Scientist: How does a binder cover a greasy patch while also satisfying the acidic side chains and exposed backbone around it? That is the problem at this site on TusB, a sulfurtransferase complex subunit from Halomonas.

The target sequence is: MLHILNQRVDANCATNMLRVVAKSDEVVLIEKAVQACLKPEWTGFEQCKGRVYLLQEDLASRGLIDVAKRQTFSIVDMAGFLALSERHEQCVTWY

The starting nanobody is: EVQLVESGGGVVQPGGSLRLSCVASRIIDGEEAMAWYRQTPGNQRDWLATIIGEIRIYYADSVKGRFTVSRDNAKNTVYLQMNSLRPEDTALYYCRDLFVKYWGQGTLVTVSS

Predicted structure:
């Protein structure tokens, strides 16, 4: 399953998402959620280590590209996001 | 089962405009990610545009400034407004919901003088 989060990672929907993320699931952070690159202590990064992606377009619009690269977060552009969605049978948006 | 139906294709001269529609078989509440693609014979589908939620819209560089996506949740419809059409825009156009893995038949756009 691909989980799509578009709220800040401290929102209730992010907490609810982490309760149901399975080991084979992946997470994409879009919109406000890309600000998680400023919160490397967010538990989702450890729980889903290696399976969290930040949308490049939303990082760029917020001036966060360099921060995300320095922290070595995984970054995908829109084409990569759509390719992730094709690898999973289901997608769920958390908002 | 959710299905997406594309319509609005046709024949238009270079520089012309068309508006495509993508109608979903279920209620779209404005939280879904919807994407437009196009395909020419012998090639893979090219991503054109994505709308996520109510207002976040992303465009491929090849169509930015010429194509505009909008949605009407009351009609379960996403639109692709195509302006300044060129012969290279000739293709079969598809829409896709990220929650639905199926592709429709598409709607054909032909741009020719």
């Amino acid at each position: 399953m691909l989980h799509i989060l578009n709220q800040r990672v401290d929102a209730n929907c992010a907490t609810n998402m982490l309760r149901v993320v399975a080991k084979s699931d992946e997470v994409v952070l879009i919109e406000k959620a890309v600000q998680a690159c400023l919160k490397p202590e967010w538990t989702g990064f450890e729980q889903c280590k290696g399976r969290v992606y930040l949308l490049q377009e939303d990082l760029a619009s917020r001036g966060l590209i360099d921060v995300a690269k320095r922290q070595t977060f995984s970054i995908v552009d829109m084409a990569g996001f759509l390719a992730l969605s094709e690898r999973h049978e289901q997608c769920v948006t958390w908002y | 089962e959710v299905q997406l139906v594309e319509s609005g294709g046709g024949v238009v001269q270079p520089g012309g405009s068309l508006r495509l529609s993508c109608v979903a078989s279920r209620i779209i509440d404005g939280e879904e990610a919807m994407a437009w693609y196009r395909q020419t014979p012998g090639n893979q589908r090219d991503w054109l545009a994505t709308i996520i939620g109510e207002i976040r819209i992303y465009y491929a560089d090849s169509v930015k400034g010429r194509f505009t996506v909008s949605r009407d949740n009351a009609k379960n419809t996403v639109y692709l407004q195509m302006n300044s059409l060129r012969p290279e825009d000739t293709a079969l156009y598809y829409c896709r919901d990220l929650f639905v893995k199926y592709w429709g038949q598409g709607t054909l756009v032909t741009v020719s003088s």

Colleague: Every structure and effect on binding here comes from computation rather than experiment. Numbering runs sequentially along each chain and follows no antibody scheme.

Scientist: In the binder's CDR2, Ile52 rests against target Ile30 and Phe81. Is the p.Ile52Val variant predicted to bind more tightly than the starting design?

Colleague: No, predicted binding is weaker. The variant has no reliable pose, so I can only infer that the shorter side chain reaches these hydrophobic residues less well.

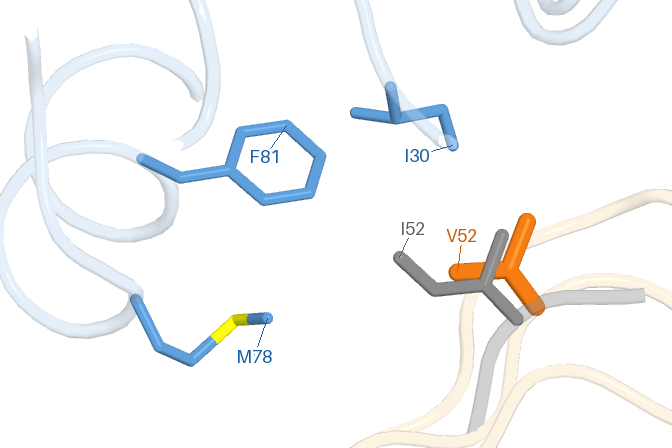
The p.Ile52Val site, with the old side chain gray, the new one orange, and target Ile30, Met78 and Phe81 blue. Throughout, dashed lines are the polar contacts of just the one model drawn; the text goes by what most predictions agree on, which may be fewer bonds.

Scientist: Binder Thr50, also in CDR2, touches target Met78. Does p.Thr50Tyr make modelled binding tighter or looser?

Colleague: Looser, again without a dependable pose. A large ring may be hard to accommodate where threonine sits.

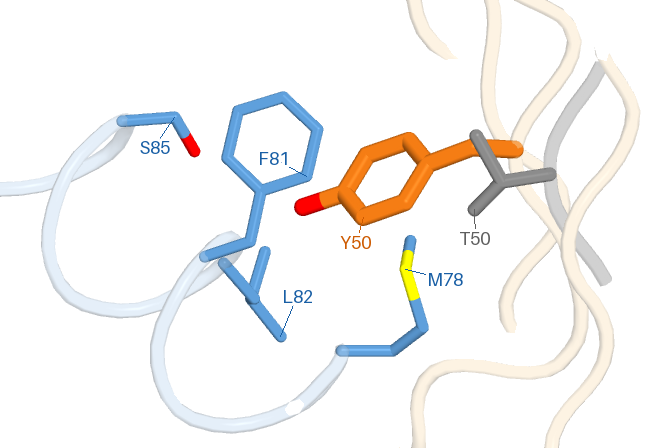
The p.Thr50Tyr substitution beside target Met78, Phe81, Leu82 and Ser85.

Scientist: In CDR3, Phe99 lies against target Cys91. Can the p.Phe99Asn variant out-bind the starting design?

Colleague: Yes, by a large predicted margin, making it the best design so far. Asn99 keeps that contact and hydrogen-bonds to the Cys91 backbone. Elsewhere, binder Ala35 meets target Leu82, while binder Ile52 leaves target Phe81. A small amide probably suits this exposed backbone better than a nonpolar ring.

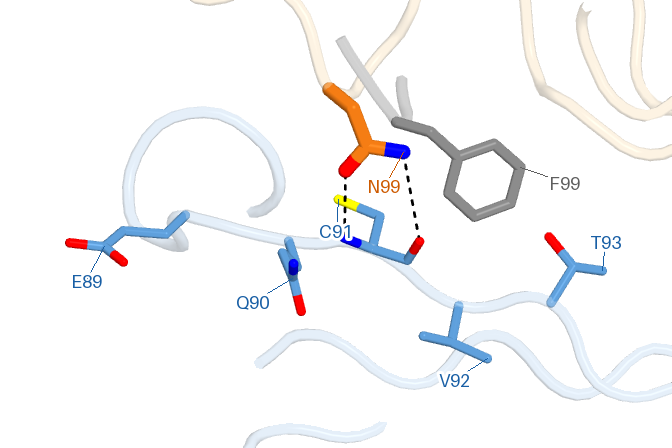
The p.Phe99Asn substitution beside the target stretch from Glu89 to Thr93.

Scientist: Tyr58 in CDR2 contacts target Leu55, Glu57, Asp58 and Met78, and hydrogen-bonds to that aspartate. Will p.Tyr58Val let the binder engage more strongly?

Colleague: No, far less strongly in the prediction, and no trustworthy pose emerges. Valine has neither the ring's reach nor its hydroxyl, so it presumably sacrifices both packing and hydrogen bonding.

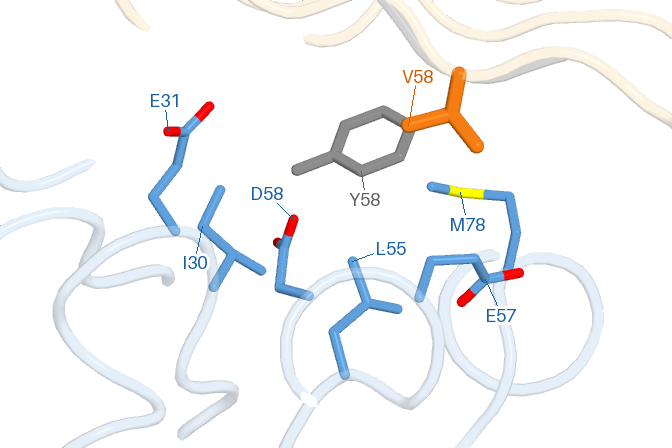
The p.Tyr58Val variant laid onto the earlier pose, near target Leu55, Glu57, Asp58 and Met78.

Scientist: Return to binder Asn99, with its hydrogen bond to the target's Cys91 backbone. Say whether p.Asn99Asp raises predicted binding.

Colleague: It doesn't; it lowers it sharply and leaves the pose uncertain. Aspartate is similar in shape but lacks the amide's hydrogen-bond donor, and it brings negative charge near target Glu89. Either difference could be responsible.

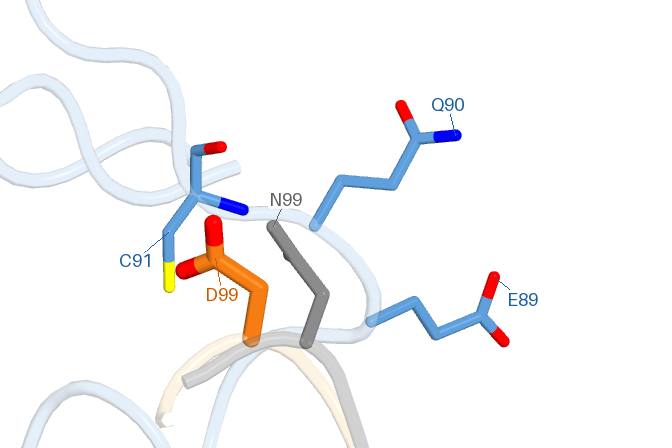
The p.Asn99Asp variant laid onto the earlier pose, with target Glu89, Gln90 and Cys91.

Scientist: Ala33 in CDR1 makes no consistent target contact. Does the p.Ala33Ile variant gain or lose affinity?

Colleague: It gains predicted affinity and becomes the best design so far. Ile33 reaches target Phe81, and binder Leu98 picks up target Leu82, although binder Arg56 loses its packing against target Glu31. The larger side chain plausibly fills hydrophobic space that alanine leaves empty.

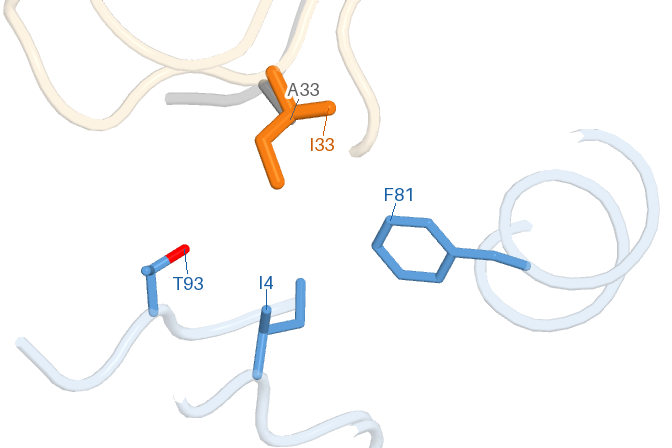
The p.Ala33Ile substitution with target Ile4, Phe81 and Thr93.

Scientist: Binder Tyr58 still spans target Leu55, Glu57, Asp58 and Met78. Does the p.Tyr58Ile variant bind more tightly than the best design so far?

Colleague: No, computed binding is weaker. Ile58 retains target Glu57 and Met78 but loses Leu55 and Asp58, including the hydrogen bond. Together with valine, this suggests that an aliphatic side chain cannot do tyrosine's job.

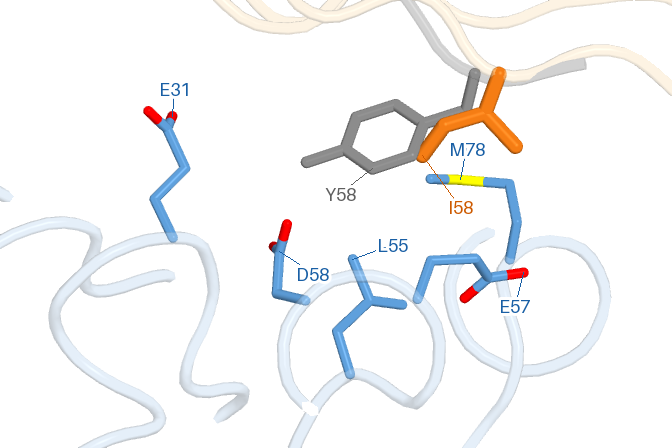
The p.Tyr58Ile substitution among target Glu31, Leu55, Glu57, Asp58 and Met78.

Scientist: The binder's own Glu31, in CDR1, leans on target Tyr95. Is binding tighter or looser with p.Glu31Arg?

Colleague: Looser, according to the prediction. Arg31 keeps the contact and adds a hydrogen bond to Tyr95, and some contacts form elsewhere. However, binder Ile33 loses target Phe81, and binder Ala35 and Tyr37 lose target Leu82. That lost packing may outweigh the gains.

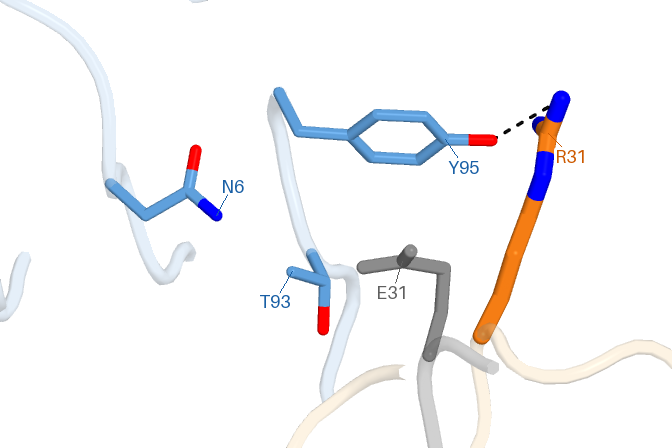
The p.Glu31Arg substitution with target Asn6, Thr93 and Tyr95.

Scientist: Binder Glu31 remains against target Tyr95, Gly53 in CDR2 has no regular partner, and Leu98 in CDR3 touches target Phe81, Leu82, Ser85 and Cys91. Can a variant combining p.Glu31Gly, p.Gly53Val and p.Leu98Ile out-bind the best design so far?

Colleague: It is predicted to, and all three are carried forward. Gly31 only grazes Tyr95, Val53 has no regular partner either, and Ile98 keeps Ser85 and Cys91. Binder Tyr58 gains a hydrogen bond to target Glu31. These contacts don't readily explain the improvement, and no single substitution can take the credit.

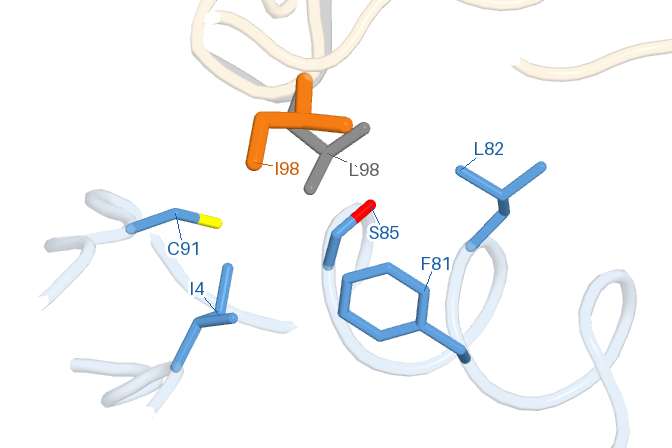
The p.Leu98Ile substitution with target Ile4, Phe81, Leu82, Ser85 and Cys91.

Scientist: Binder Ile52 now just brushes target Ile30. Will p.Ile52Phe let the binder engage more strongly?

Colleague: No, less strongly in the model, even though Phe52 contacts target Ile30, Glu31, Leu55, Met78 and Phe81. The contacts don't account for that. Since valine also does worse, isoleucine may simply offer the more suitable size and shape.

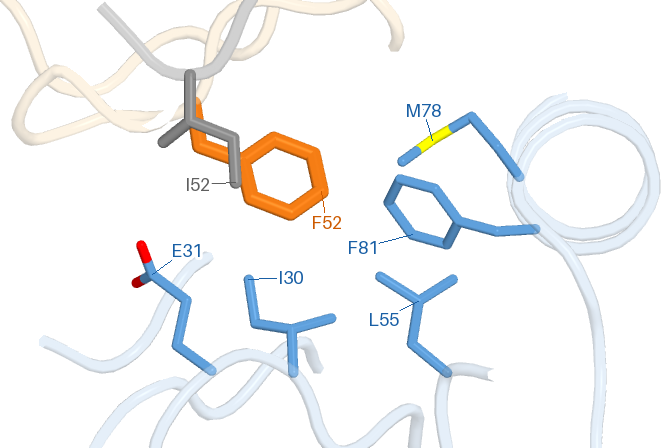
The p.Ile52Phe substitution among target Ile30, Glu31, Leu55, Met78 and Phe81.

Scientist: Further along CDR2, Ile55 touches target Glu31. Binder Arg56 forms salt bridges with target Glu31 and Asp58 and a hydrogen bond to Ser61, though it lies near the target's like-charged Arg62. Say whether p.Ile52Phe together with p.Ile55Gly and p.Arg56Gly raises binding.

Colleague: It doesn't; predicted binding falls. Phe52 makes the same broad contacts, but both glycines scarcely reach target Glu31, and binder Tyr58 loses its hydrogen bond to it. Removing the salt bridges probably hurts, though Phe52 is already unfavorable alone.

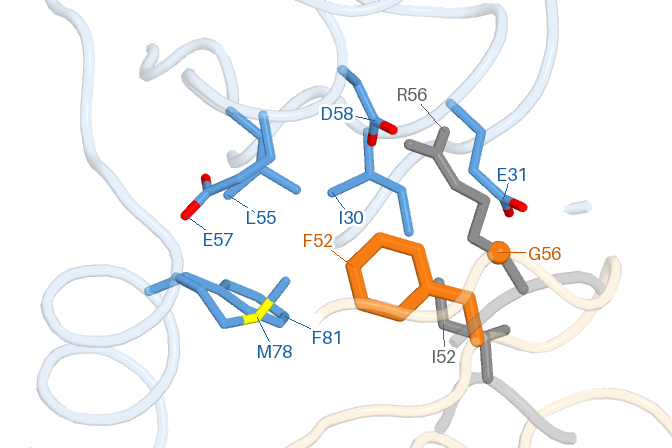
The p.Ile52Phe and p.Arg56Gly substitutions near target Ile30, Glu31, Asp58, Met78 and Phe81.

Scientist: Val100 in CDR3 has no lasting contact with the target. Does the p.Val100Tyr variant gain or lose affinity?

Colleague: It loses computed affinity. Tyr100 finds no partner either, so the effect may be indirect. Despite some new contacts elsewhere, binder Ile33 leaves target Ile4, and binder Ala35 and Tyr37 leave target Leu82.

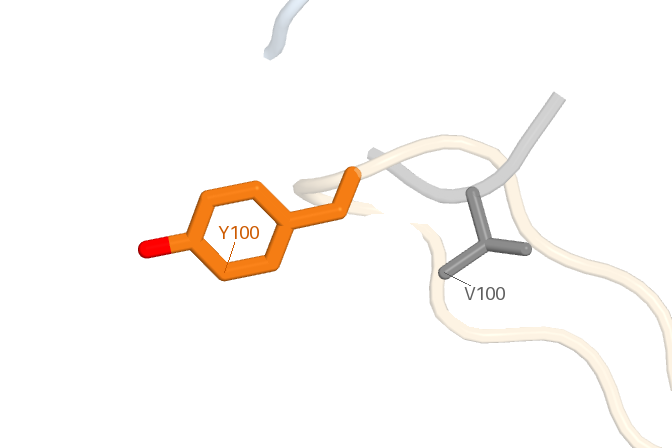
The p.Val100Tyr site, with the old binder laid onto the new pose and no target residue close enough to draw.

Scientist: Gly30 in CDR1 hydrogen-bonds through its backbone to target Tyr95. Does the p.Gly30Ser variant bind more tightly than the best design so far?

Colleague: No, predicted binding is essentially unchanged, so glycine stays. Ser30 makes the same backbone bond, and its side chain apparently adds little.

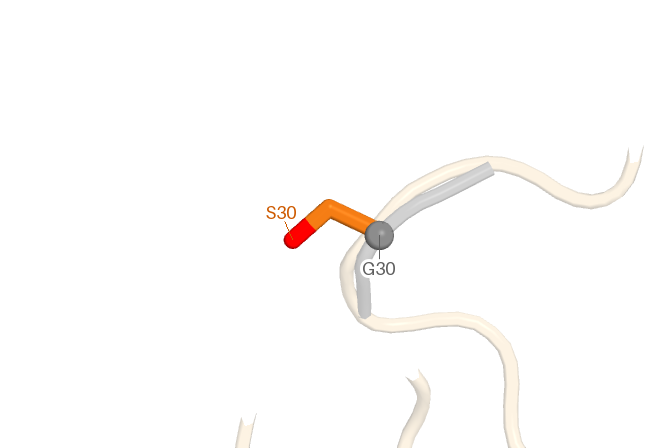
The p.Gly30Ser site, with no target residue close enough to draw.

Scientist: Binder Thr50 touches target Met78, binder Tyr58 hydrogen-bonds to target Glu31 and Asp58, and Arg96 in CDR3 forms a salt bridge with target Glu86. Do p.Thr50Phe, p.Tyr58Lys and p.Arg96His together make binding tighter or looser?

Colleague: Far looser, as modelled. Phe50 touches target Met78, Phe81 and Leu82, and Lys58 forms salt bridges with target Glu31, Glu57 and Asp58. But His96 has no stable contact, and binder Ile33, Ala35 and Tyr37 lose packing on target Phe81 or Leu82. The new charge pairs may not repay those losses, though I can't separate the three substitutions.

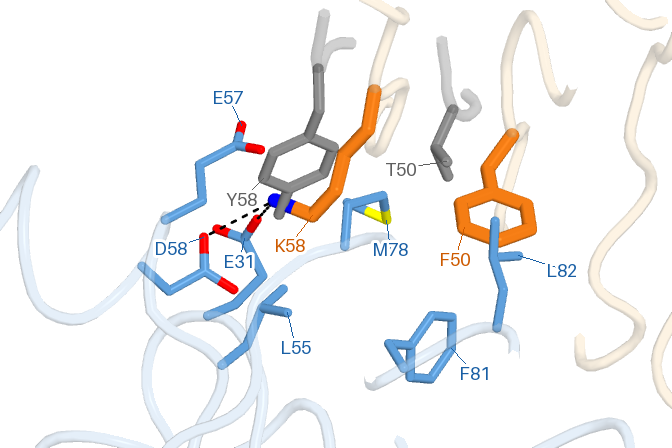
The p.Tyr58Lys and p.Thr50Phe substitutions with target Glu31, Glu57, Asp58, Met78, Phe81 and Leu82.

Scientist: Lys101 in CDR3 hydrogen-bonds to the backbone of target Ser85 and His88 and lies against Glu89. Binder Gly30 and Thr50 still meet target Tyr95 and Met78, respectively. Can a variant with p.Gly30Val, p.Thr50Trp and p.Lys101Asn out-bind the best design so far?

Colleague: No, it falls short in the prediction. Val30 keeps the backbone bond and adds packing on Tyr95, and Trp50 spreads across target Met78, Phe81, Leu82 and Ser85. Asn101 hardly reaches Glu89, and binder Ile33 loses target Ile4 and Phe81. A ring at position 50 may displace neighboring contacts, but this variant doesn't isolate that effect.

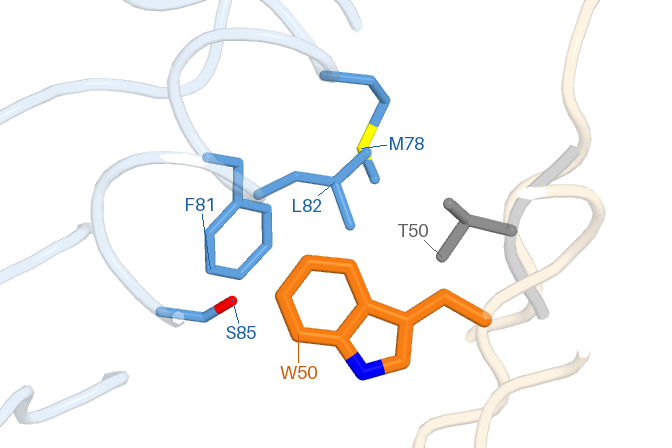
The p.Thr50Trp substitution beside target Met78, Phe81, Leu82 and Ser85.

Scientist: Take binder Lys101 alone, with its bonds to the target backbone. Will p.Lys101Leu let the binder engage more strongly?

Colleague: No, it is expected to engage about as strongly, and lysine stays. Leu101 retains only the target Glu89 contact, while binder Arg96 gains hydrogen bonds to target Ser85 and the Leu82 backbone, which may compensate.

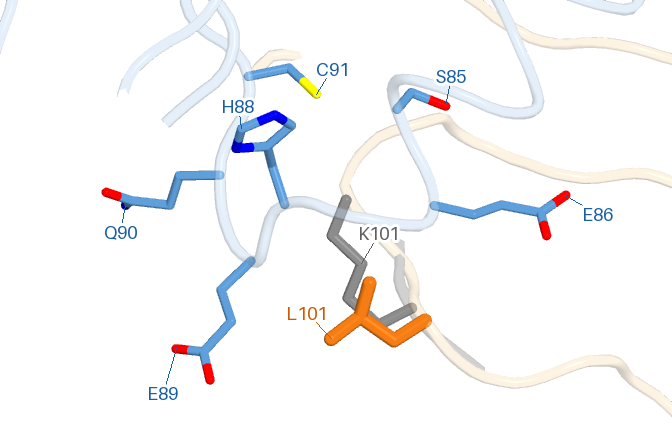
The p.Lys101Leu substitution near target Ser85, Glu86, His88 and Glu89.

Scientist: Ala35 in CDR1 sits against target Leu82. Say whether p.Ala35Phe raises binding.

Colleague: It doesn't; computed binding is flat, so alanine remains. Phe35 touches target Phe81 and Leu82. Binder Arg96 and Trp103 also reach Leu82, but binder Trp47 loses it, and Arg96 stops packing against target Glu86. It looks like an even trade.

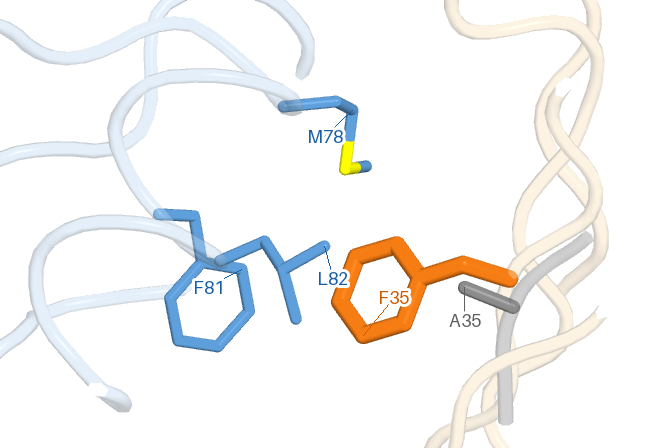
The p.Ala35Phe substitution with target Met78, Phe81 and Leu82.

Scientist: Binder Arg56 pairs with target Glu31 and Asp58 and hydrogen-bonds to Ser61. Does the p.Arg56Tyr variant gain or lose affinity?

Colleague: It loses predicted affinity. Tyr56 merely rests against target Glu31, without the salt bridges or hydrogen bond. Positive charge seems to suit this acidic patch, even with target Arg62 nearby.

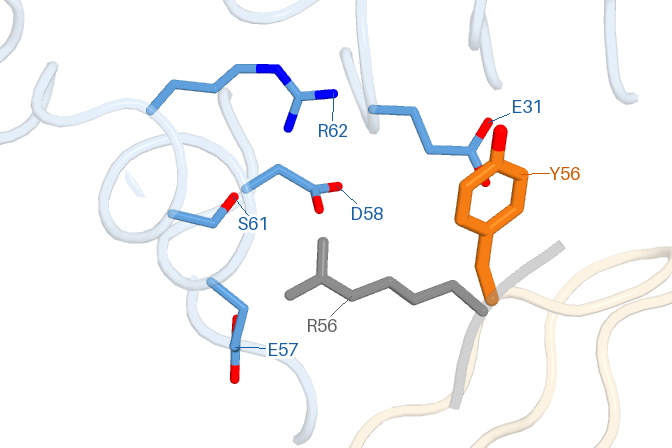
The p.Arg56Tyr substitution among target Glu31, Glu57, Asp58, Ser61 and Arg62.

Scientist: Which design is best overall?

Colleague: The one carrying p.Glu31Gly, p.Ala33Ile, p.Gly53Val, p.Leu98Ile and p.Phe99Asn. Its predicted binding is far better than the starting design's, and its interface is modelled with confidence.

Its sequence is: EVQLVESGGGVVQPGGSLRLSCVASRIIDGGEIMAWYRQTPGNQRDWLATIIVEIRIYYADSVKGRFTVSRDNAKNTVYLQMNSLRPEDTALYYCRDINVKYWGQGTLVTVSS

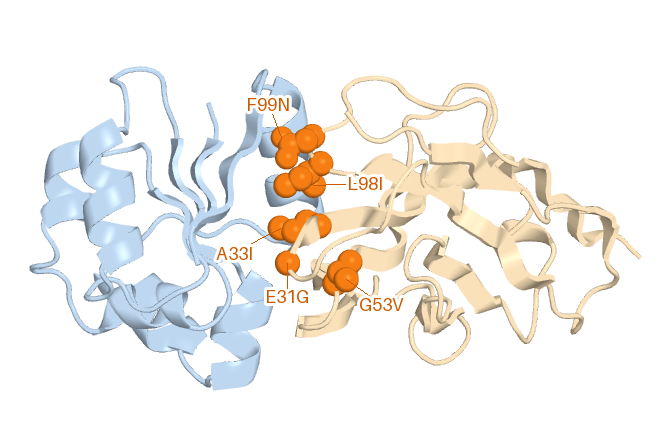
The whole final complex, with the target pale blue, the binder pale orange, and side chains that differ from the start as orange spheres.

Scientist: What does this target want from a binder?

Colleague: The predictions favor fitted hydrophobic cover over target Met78, Phe81 and Leu82. The binder supplies it with isoleucine at 33, compact Thr50 and Ala35, and framework Tyr37 and Trp47. Nearby, Ile52 is preferred over valine or phenylalanine.

Around that patch, they favor specific polar partners: binder Arg56 and Tyr58 for target Glu31 and Asp58, and a neutral amide at binder position 99 for the target's Cys91 backbone. Binder Arg96 pairs with target Glu86, though no variant isolates its value. Serine at binder position 30, phenylalanine at 35 and leucine at 101 are each tolerated without benefit.

In the binder, the predictions argue against aromatic rings at 50, aliphatic replacements for Tyr58, loss of charge at 56, aspartate at 99, arginine at 31 and tyrosine at 100. Extra contacts at one position are a poor guide, especially when packing on target Phe81 and Leu82 is lost elsewhere.